Interviewer: The target is YajG, an uncharacterized lipoprotein from Escherichia coli.

Target sequence: CAKPPTTIEVSPTITLPQQDPSLMGVTVSINGADQRTDQALAKVTRDNQIVTLTASRDLRFLLQEVLEKQMTARGYMVGPNGPVNLQIIVSQLYADVSQGNVRYNIATKADIAIIATAQNGNKMTKNYRASYNVEGAFQASNKNIADAVNSVLTDTIADMSQDTSIHEFIKQNAR

Starting minibinder: MRDPEELFEELFEEADEDVDRLEELLSRLISRYGDLEGEEGREFRRALYRYKRRFLRLRRERDARQ

Structure prediction before any mutation:
Amino acid sequence: CAKPPTTIEVSPTITLPQQDPSLMGVTVSINGADQRTDQALAKVTRDNQIVTLTASRDLRFLLQEVLEKQMTARGYMVGPNGPVNLQIIVSQLYADVSQGNVRYNIATKADIAIIATAQNGNKMTKNYRASYNVEGAFQASNKNIADAVNSVLTDTIADMSQDTSIHEFIKQNAR
Amino acid sequence: MRDPEELFEELFEEADEDVDRLEELLSRLISRYGDLEGEEGREFRRALYRYKRRFLRLRRERDARQ
């Protein structure tokens, strides 16, 4: 019999902010980093063995893509050089799965930071944290876990799109 | 408690083949009645076992399409 896959799809909804038309010609550089202490998204017991589930794609590049889309939607140009660099960092993304005899619980947390650094050395850090909890019947499937991970990421990404503090920092520091 | 089989059939009918909705409804029913003591609890858990197989088949089929 085929073994269950050890990866789960990470495909959150990417909420985009409104455009600011005053931003014509402003360039930002963006890079992602993964500072999780464990690459596992979840660890679940199946057939008396611990199965470790990992992301189907590199979170550094996923988060870079998310931030690039959001900044482009605001009206920035994204390129290798510019007056402000944005580093997006995942420090936590984990689904804590508890399975009882006939029910399960998935408690998922995300912690993502954006560090904006201007050429003059001015620096700003914003943290975005979200939790998502779900209960279900019997045992958690890979889809149940993936849905929880994608839900917490979607919530975190929505918070990022609504926060104007990084945007205001760039406007103040991009000459 | 009413007949457990009637309770489960009502949940399956209410969900109308929406597997996510069915799982939510089942989770709530299990939370409410899963730990009843005595013969009433045993009857609930026996019915739960039969409907577990039906639910898991539906979830597998849904997951295979996605």

Every structure and outcome here is computed, not measured.

The first mutant is Ser27→Tyr/Ser31→Arg/Lys52→Tyr/Arg59→His. How does it bind compared with the starting design, our template?

Designer: Binder Ser27 hydrogen-bonds to target Arg103, which Ser31 grazes; residues numbered above 100 are always the target's. Lys52 rests on Phe138, and Arg59 hydrogen-bonds to Asn144 and the Gln139 backbone. The mutant is predicted to bind more weakly, with no reliable pose to explain why.

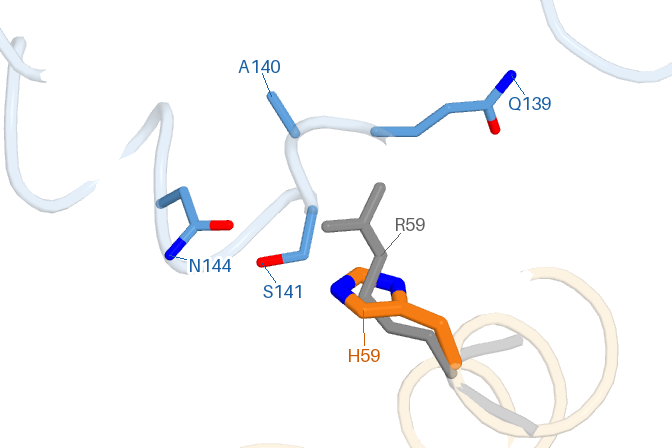
Arg59→His near target Gln139, Ala140, Ser141 and Asn144, with the old binder overlaid on the new pose (old side chain gray, new orange, target blue). Throughout, dashed lines are the polar contacts of just the one model drawn; some don't hold up in repeat predictions, and the text doesn't count them.

Interviewer: Does Ser27→Tyr/Arg59→Met favour binding?

Designer: It replaces the same partners of Arg103, Gln139 and Asn144. It is predicted to favour binding and becomes the template. Tyr27, on helix 2, lies against Glu135 and Gly136, hydrogen-bonding to Glu135, while Met59, on helix 3, meets Ser141. The ring may suit the strand surface that glycine leaves exposed, though neither mutation is isolated.

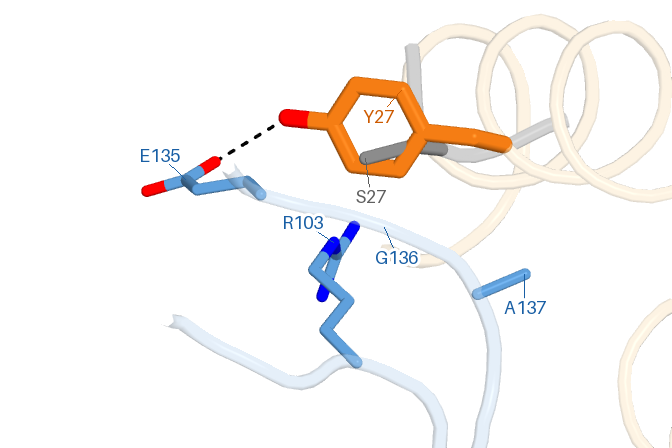
Ser27→Tyr beside target Arg103, Glu135, Gly136 and Ala137.

Interviewer: How does Lys52→Phe/Leu56→Gln affect the thermodynamic favourability of binding?

Designer: On helix 3, Lys52 touches Phe138 and now hydrogen-bonds to the Asn101 backbone; Leu56 contacts Gln139. Predicted favourability drops sharply, and the pose is uncertain. Phenylalanine cannot supply lysine's hydrogen bond, which may contribute.

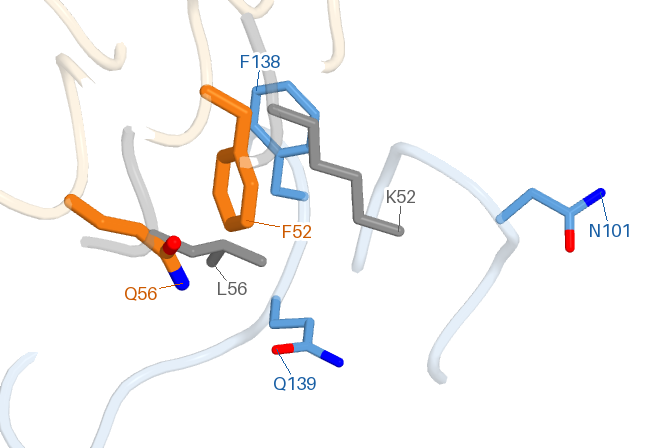
Lys52→Phe/Leu56→Gln with target Asn101, Phe138 and Gln139.

Interviewer: Is Glu23→Trp/Tyr49→Trp/Phe55→Trp/Leu56→Tyr an upgrade?

Designer: Glu23 hydrogen-bonds to Tyr104, Asn144 and the Ala137 backbone. Tyr49 brushes Asn101, Phe55 meets Phe138, and Leu56 meets Gln139. It is a large predicted downgrade, without a trustworthy pose. Added bulk or the lost carboxylate could be responsible.

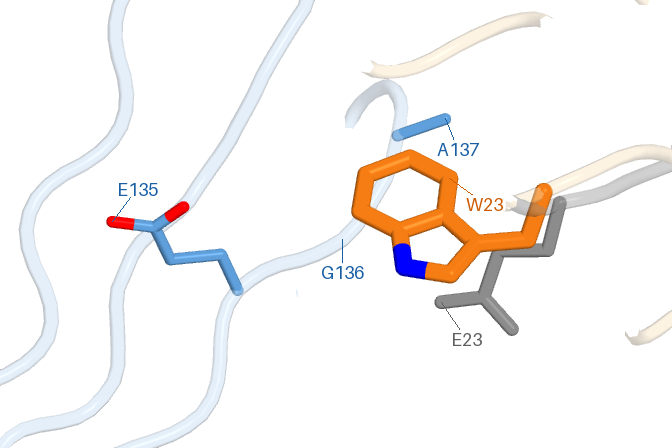
Glu23→Trp near target Glu135, Gly136 and Ala137, with the old binder overlaid on the new pose.

Interviewer: How does Tyr27→Asp bind compared with the template?

Designer: Tyr27 covers Glu135 and Gly136. The mutant is predicted to bind far more weakly and cannot be placed reliably. This particular template seems to depend on the ring's contacts.

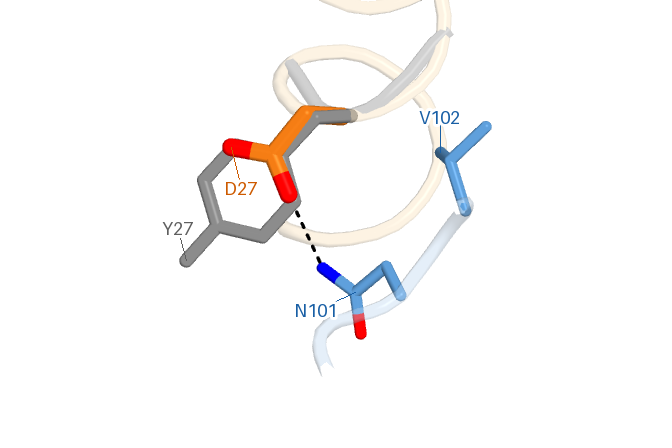
Tyr27→Asp near target Asn101 and Val102, with the old binder overlaid on the new pose.

Interviewer: Does Asp20→Thr favour binding?

Designer: Asp20, on helix 2, forms a salt bridge with Lys143. The mutation strongly disfavours modelled binding. No dependable pose emerges, but neutral threonine cannot keep that charge pair, a likely cause.

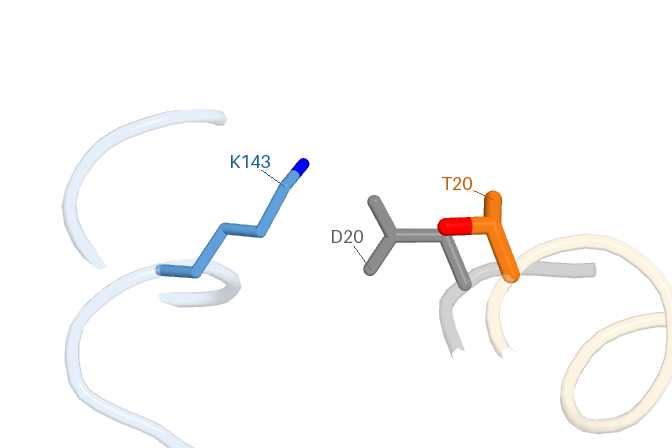
Asp20→Thr beside target Lys143.

Interviewer: What does Ile30→Tyr/Phe55→Tyr do to the favourability of binding?

Designer: Ile30 nestles against Val102, Arg103 and Phe138, and Phe55 also touches Phe138. Computed favourability goes far down, leaving the pose unresolved. This largely nonpolar patch may not accommodate larger, hydroxyl-bearing side chains.

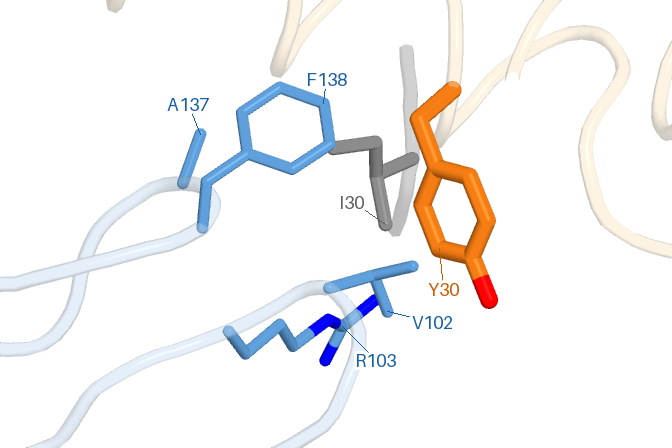
Ile30→Tyr with target Val102, Arg103, Ala137 and Phe138.

Interviewer: Is Leu26→Ile an upgrade?

Designer: Leu26, on helix 2, only skims Ala137 and Phe138. Yes, it is a predicted upgrade, and the new template. Ile26 settles against both residues, although Ile30 loses Phe138. Branching nearer the backbone probably puts nonpolar bulk where this surface can use it.

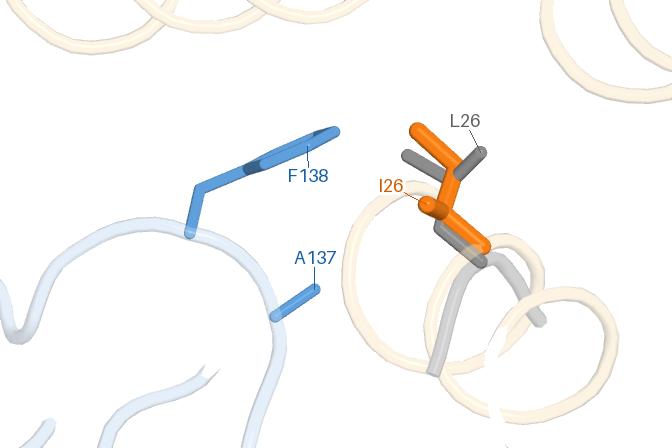
Leu26→Ile beside target Ala137 and Phe138.

Interviewer: How does Tyr27→Asn/Ile30→Glu/Tyr49→Leu/Lys52→Asn bind by comparison?

Designer: Tyr27 spans Glu135 to Ala137, Ile30 and Tyr49 share Val102, and Lys52 reaches Asn101 and Phe138. Expected binding is far weaker, with no credible pose. Removing rings and putting charge beside Val102 could both hurt.

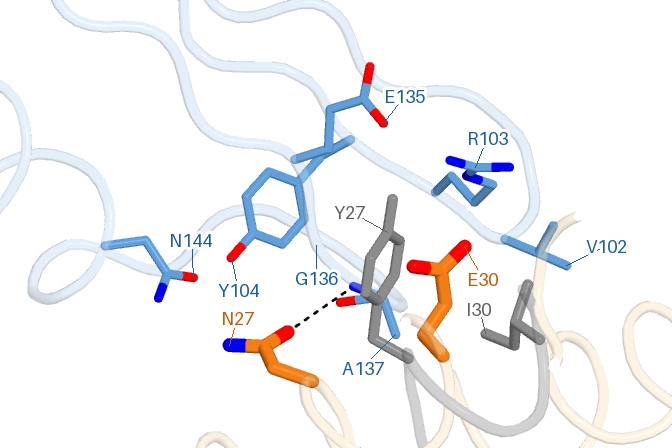
Tyr27→Asn/Ile30→Glu with target residues including Val102, Arg103, Glu135 and Ala137.

Interviewer: Does Glu5→Asp/Gly34→Ile/Tyr49→Met/Arg62→Glu favour or disfavour binding?

Designer: Glu5 and Gly34 lack steady target contacts, Tyr49 leans on Val102, and Arg62 grazes Ser141 and Lys143. It is predicted to do neither, so the template stays. Ile34 and Met49 make only glancing contacts, while Asp5 and Glu62 make no lasting ones, suggesting peripheral positions.

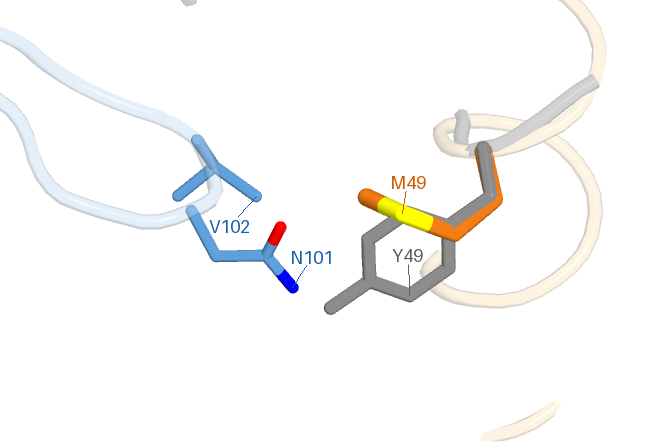
Tyr49→Met beside target Asn101 and Val102.

Interviewer: How does favourability respond to Ile26→Leu/Tyr27→Asp/Leu56→Gln/Asp63→Glu?

Designer: Ile26 and Tyr27 together cover Glu135 to Phe138, Leu56 touches Gln139, and Asp63 skims Ser141. Predicted favourability falls steeply, and placement is unreliable. The mutations at 26 and 27 each undo a residue preferred in a single comparison, so both are suspects.

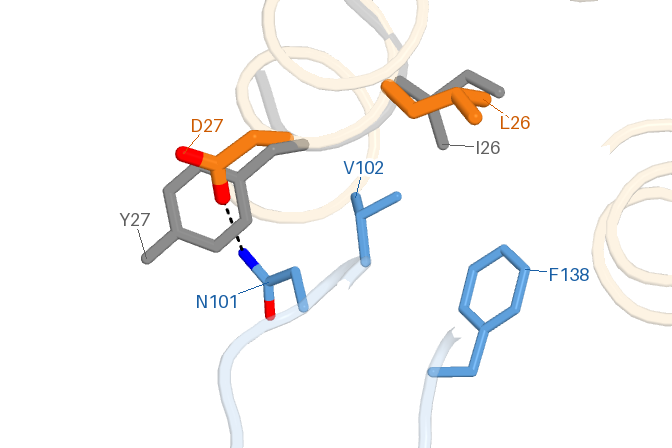
Ile26→Leu/Tyr27→Asp near target Asn101, Val102 and Phe138, with the old binder overlaid on the new pose.

Interviewer: Is Tyr27→Asp/Glu43→Arg/Leu56→Gln/Asp63→Glu an upgrade?

Designer: Tyr27, Leu56 and Asp63 have those same contacts, and Glu43 has no steady target partner. No, it is a large predicted downgrade, again without a clear pose. Keeping Ile26 is not enough, plausibly because the ring is still missing.

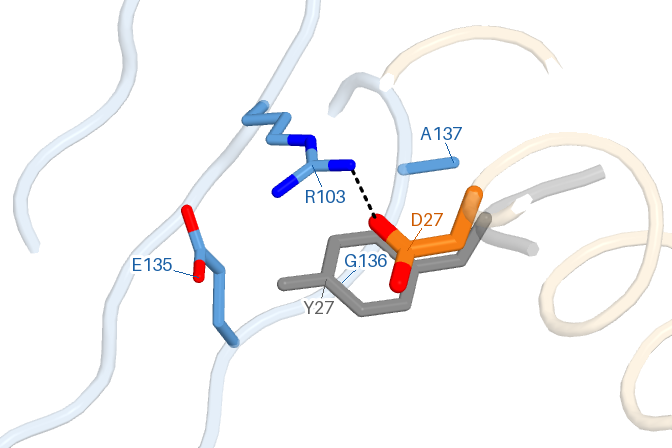
Tyr27→Asp with target Arg103, Glu135, Gly136 and Ala137.

Interviewer: How does Glu23→Asp/Ser31→Arg/Gly34→Ile/Met59→Gln bind relative to the template?

Designer: Glu23 hydrogen-bonds to Tyr104, Ala137 and Asn144, Met59 touches Ser141, and Ser31 and Gly34 lack steady target partners. The mutant is predicted to bind more tightly and becomes the template. Asp23 keeps the Tyr104 and Ala137 bonds, loop residue Ile34 rests on Val102, Gln59 makes only light contacts, and Arg31 stays free. The new nonpolar contact may help, but no mutation can take sole credit.

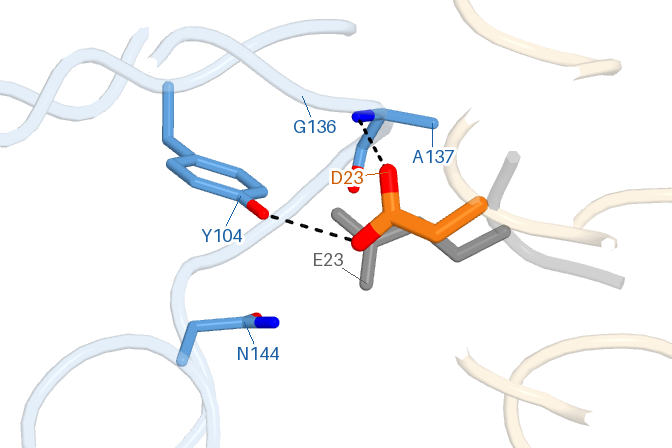
Glu23→Asp with target Tyr104, Gly136, Ala137 and Asn144.

Interviewer: Does Asp23→Glu/Arg31→Asp favour binding?

Designer: Asp23 holds Tyr104 and the Ala137 backbone, while Arg31 is unengaged. Predicted binding is about the same, so the template stays. Glu23 regains Asn144 and Asp31 brushes Arg103. Either acid apparently serves at position 23.

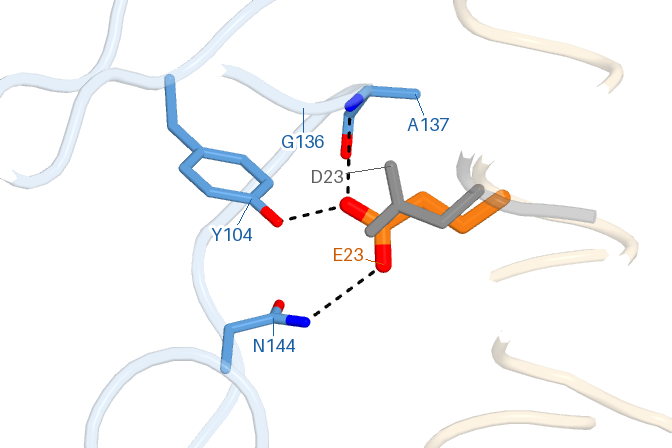
Asp23→Glu with target Tyr104, Gly136, Ala137 and Asn144.

Interviewer: How does Asp20→Gln/Asp23→Arg affect favourability?

Designer: Asp20 pairs with Lys143, though near the like-charged Asp147, and Asp23 bonds to Tyr104 and Ala137. Computed favourability goes far down, with no convincing pose. Glutamine cannot form the salt bridge, and arginine cannot accept hydrogen bonds as a carboxylate does; either loss could matter.

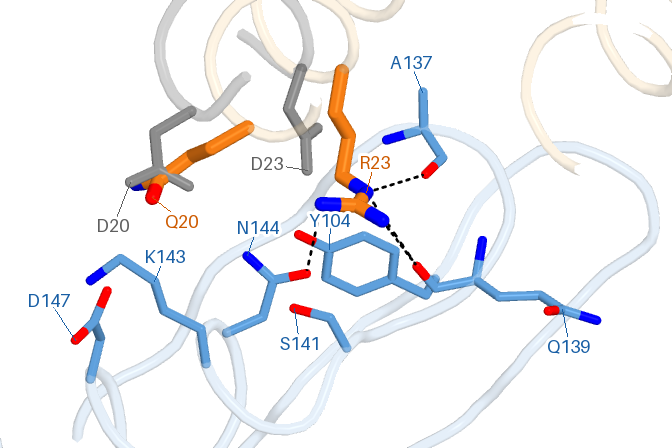
Asp20→Gln/Asp23→Arg with target residues including Tyr104, Ala137, Lys143 and Asp147.

Interviewer: Is Ile26→Leu/Tyr27→Phe an upgrade?

Designer: Ile26 sits against Ala137 and Phe138; Tyr27 contacts Arg103, Glu135 and Gly136. No, it is a predicted downgrade. Phe27 keeps the packing but lacks the hydroxyl that bonds to Glu135, and Leu26 scarcely reaches its partners. The looser fit, the missing bond or both may explain it.

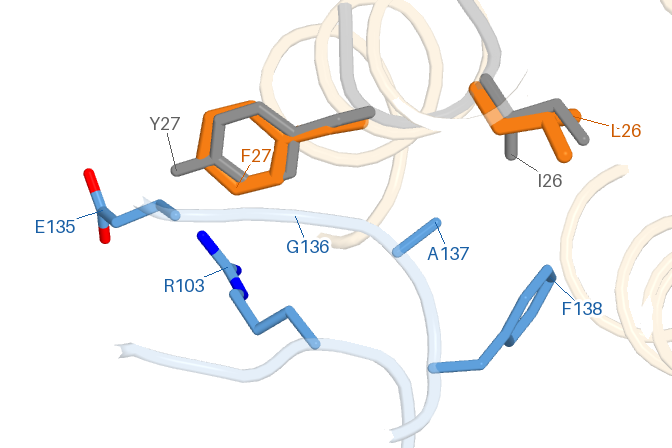
Ile26→Leu/Tyr27→Phe with target Arg103 and Glu135 to Phe138.

Interviewer: How does Asp23→Glu/Ile26→Leu/Tyr27→Asp/Glu43→Arg bind in comparison?

Designer: Asp23 bonds to Tyr104 and Ala137, Ile26 and Tyr27 cover Arg103 and Glu135 to Phe138, and Glu43 is unengaged. The mutant is predicted to bind much as the template does, and is not kept. Asp27 forms a salt bridge with Arg103, Glu23 reaches Asn144, and Ile30 regains Phe138 as Leu26 loosens. Arg43 stays free. These gains may offset the lost ring, though the contacts don't explain why Asp27 is tolerated only here.

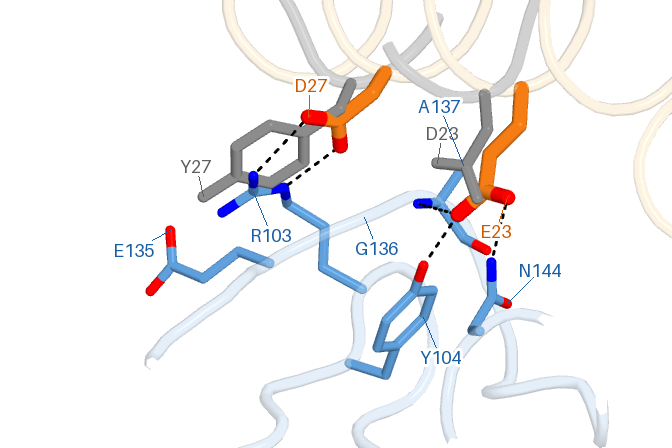
Asp23→Glu/Tyr27→Asp with target residues including Arg103, Tyr104, Gly136 and Asn144.

Interviewer: Which design is best overall?

Designer: The one carrying Glu23→Asp/Leu26→Ile/Ser27→Tyr/Ser31→Arg/Gly34→Ile/Arg59→Gln. It is predicted to bind far better than the start, with moderate confidence in its interface.

Final sequence: MRDPEELFEELFEEADEDVDRLDELIYRLIRRYIDLEGEEGREFRRALYRYKRRFLRLQRERDARQ

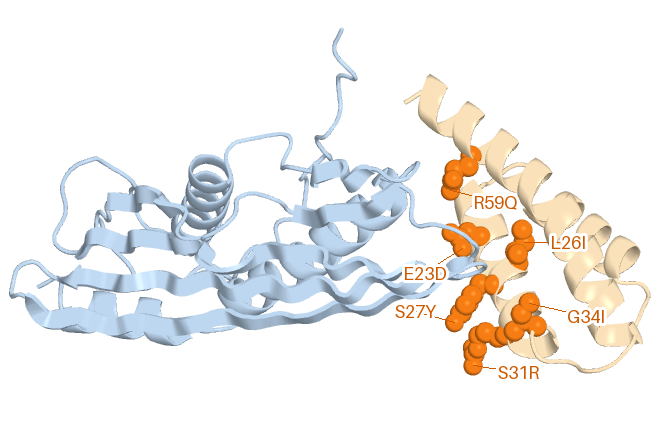
The final complex, with the target pale blue, the binder pale orange and side chains that differ from the start as orange spheres.

Interviewer: What does this target want from a binder?

Designer: The predictions favour an interface led by helix 2: aspartate at 20 for target Lys143, and either acid at 23 for Tyr104 and the Ala137 backbone. They prefer isoleucine over leucine at 26, against Ala137 and Phe138, and tyrosine at 27, covering Gly136 and bonding to Glu135. Around these, binder Ile30, Ile34, Leu48, Lys52 and Phe55 enclose target Val102 and Phe138 with largely nonpolar contacts.

They disfavour losing the charge at 20 and, in most backgrounds, aspartate at 27. Tryptophan or arginine at 23, tyrosine or glutamate at 30, and replacements at 52, 55 or 56 also look best avoided, though that evidence comes only from combined mutations.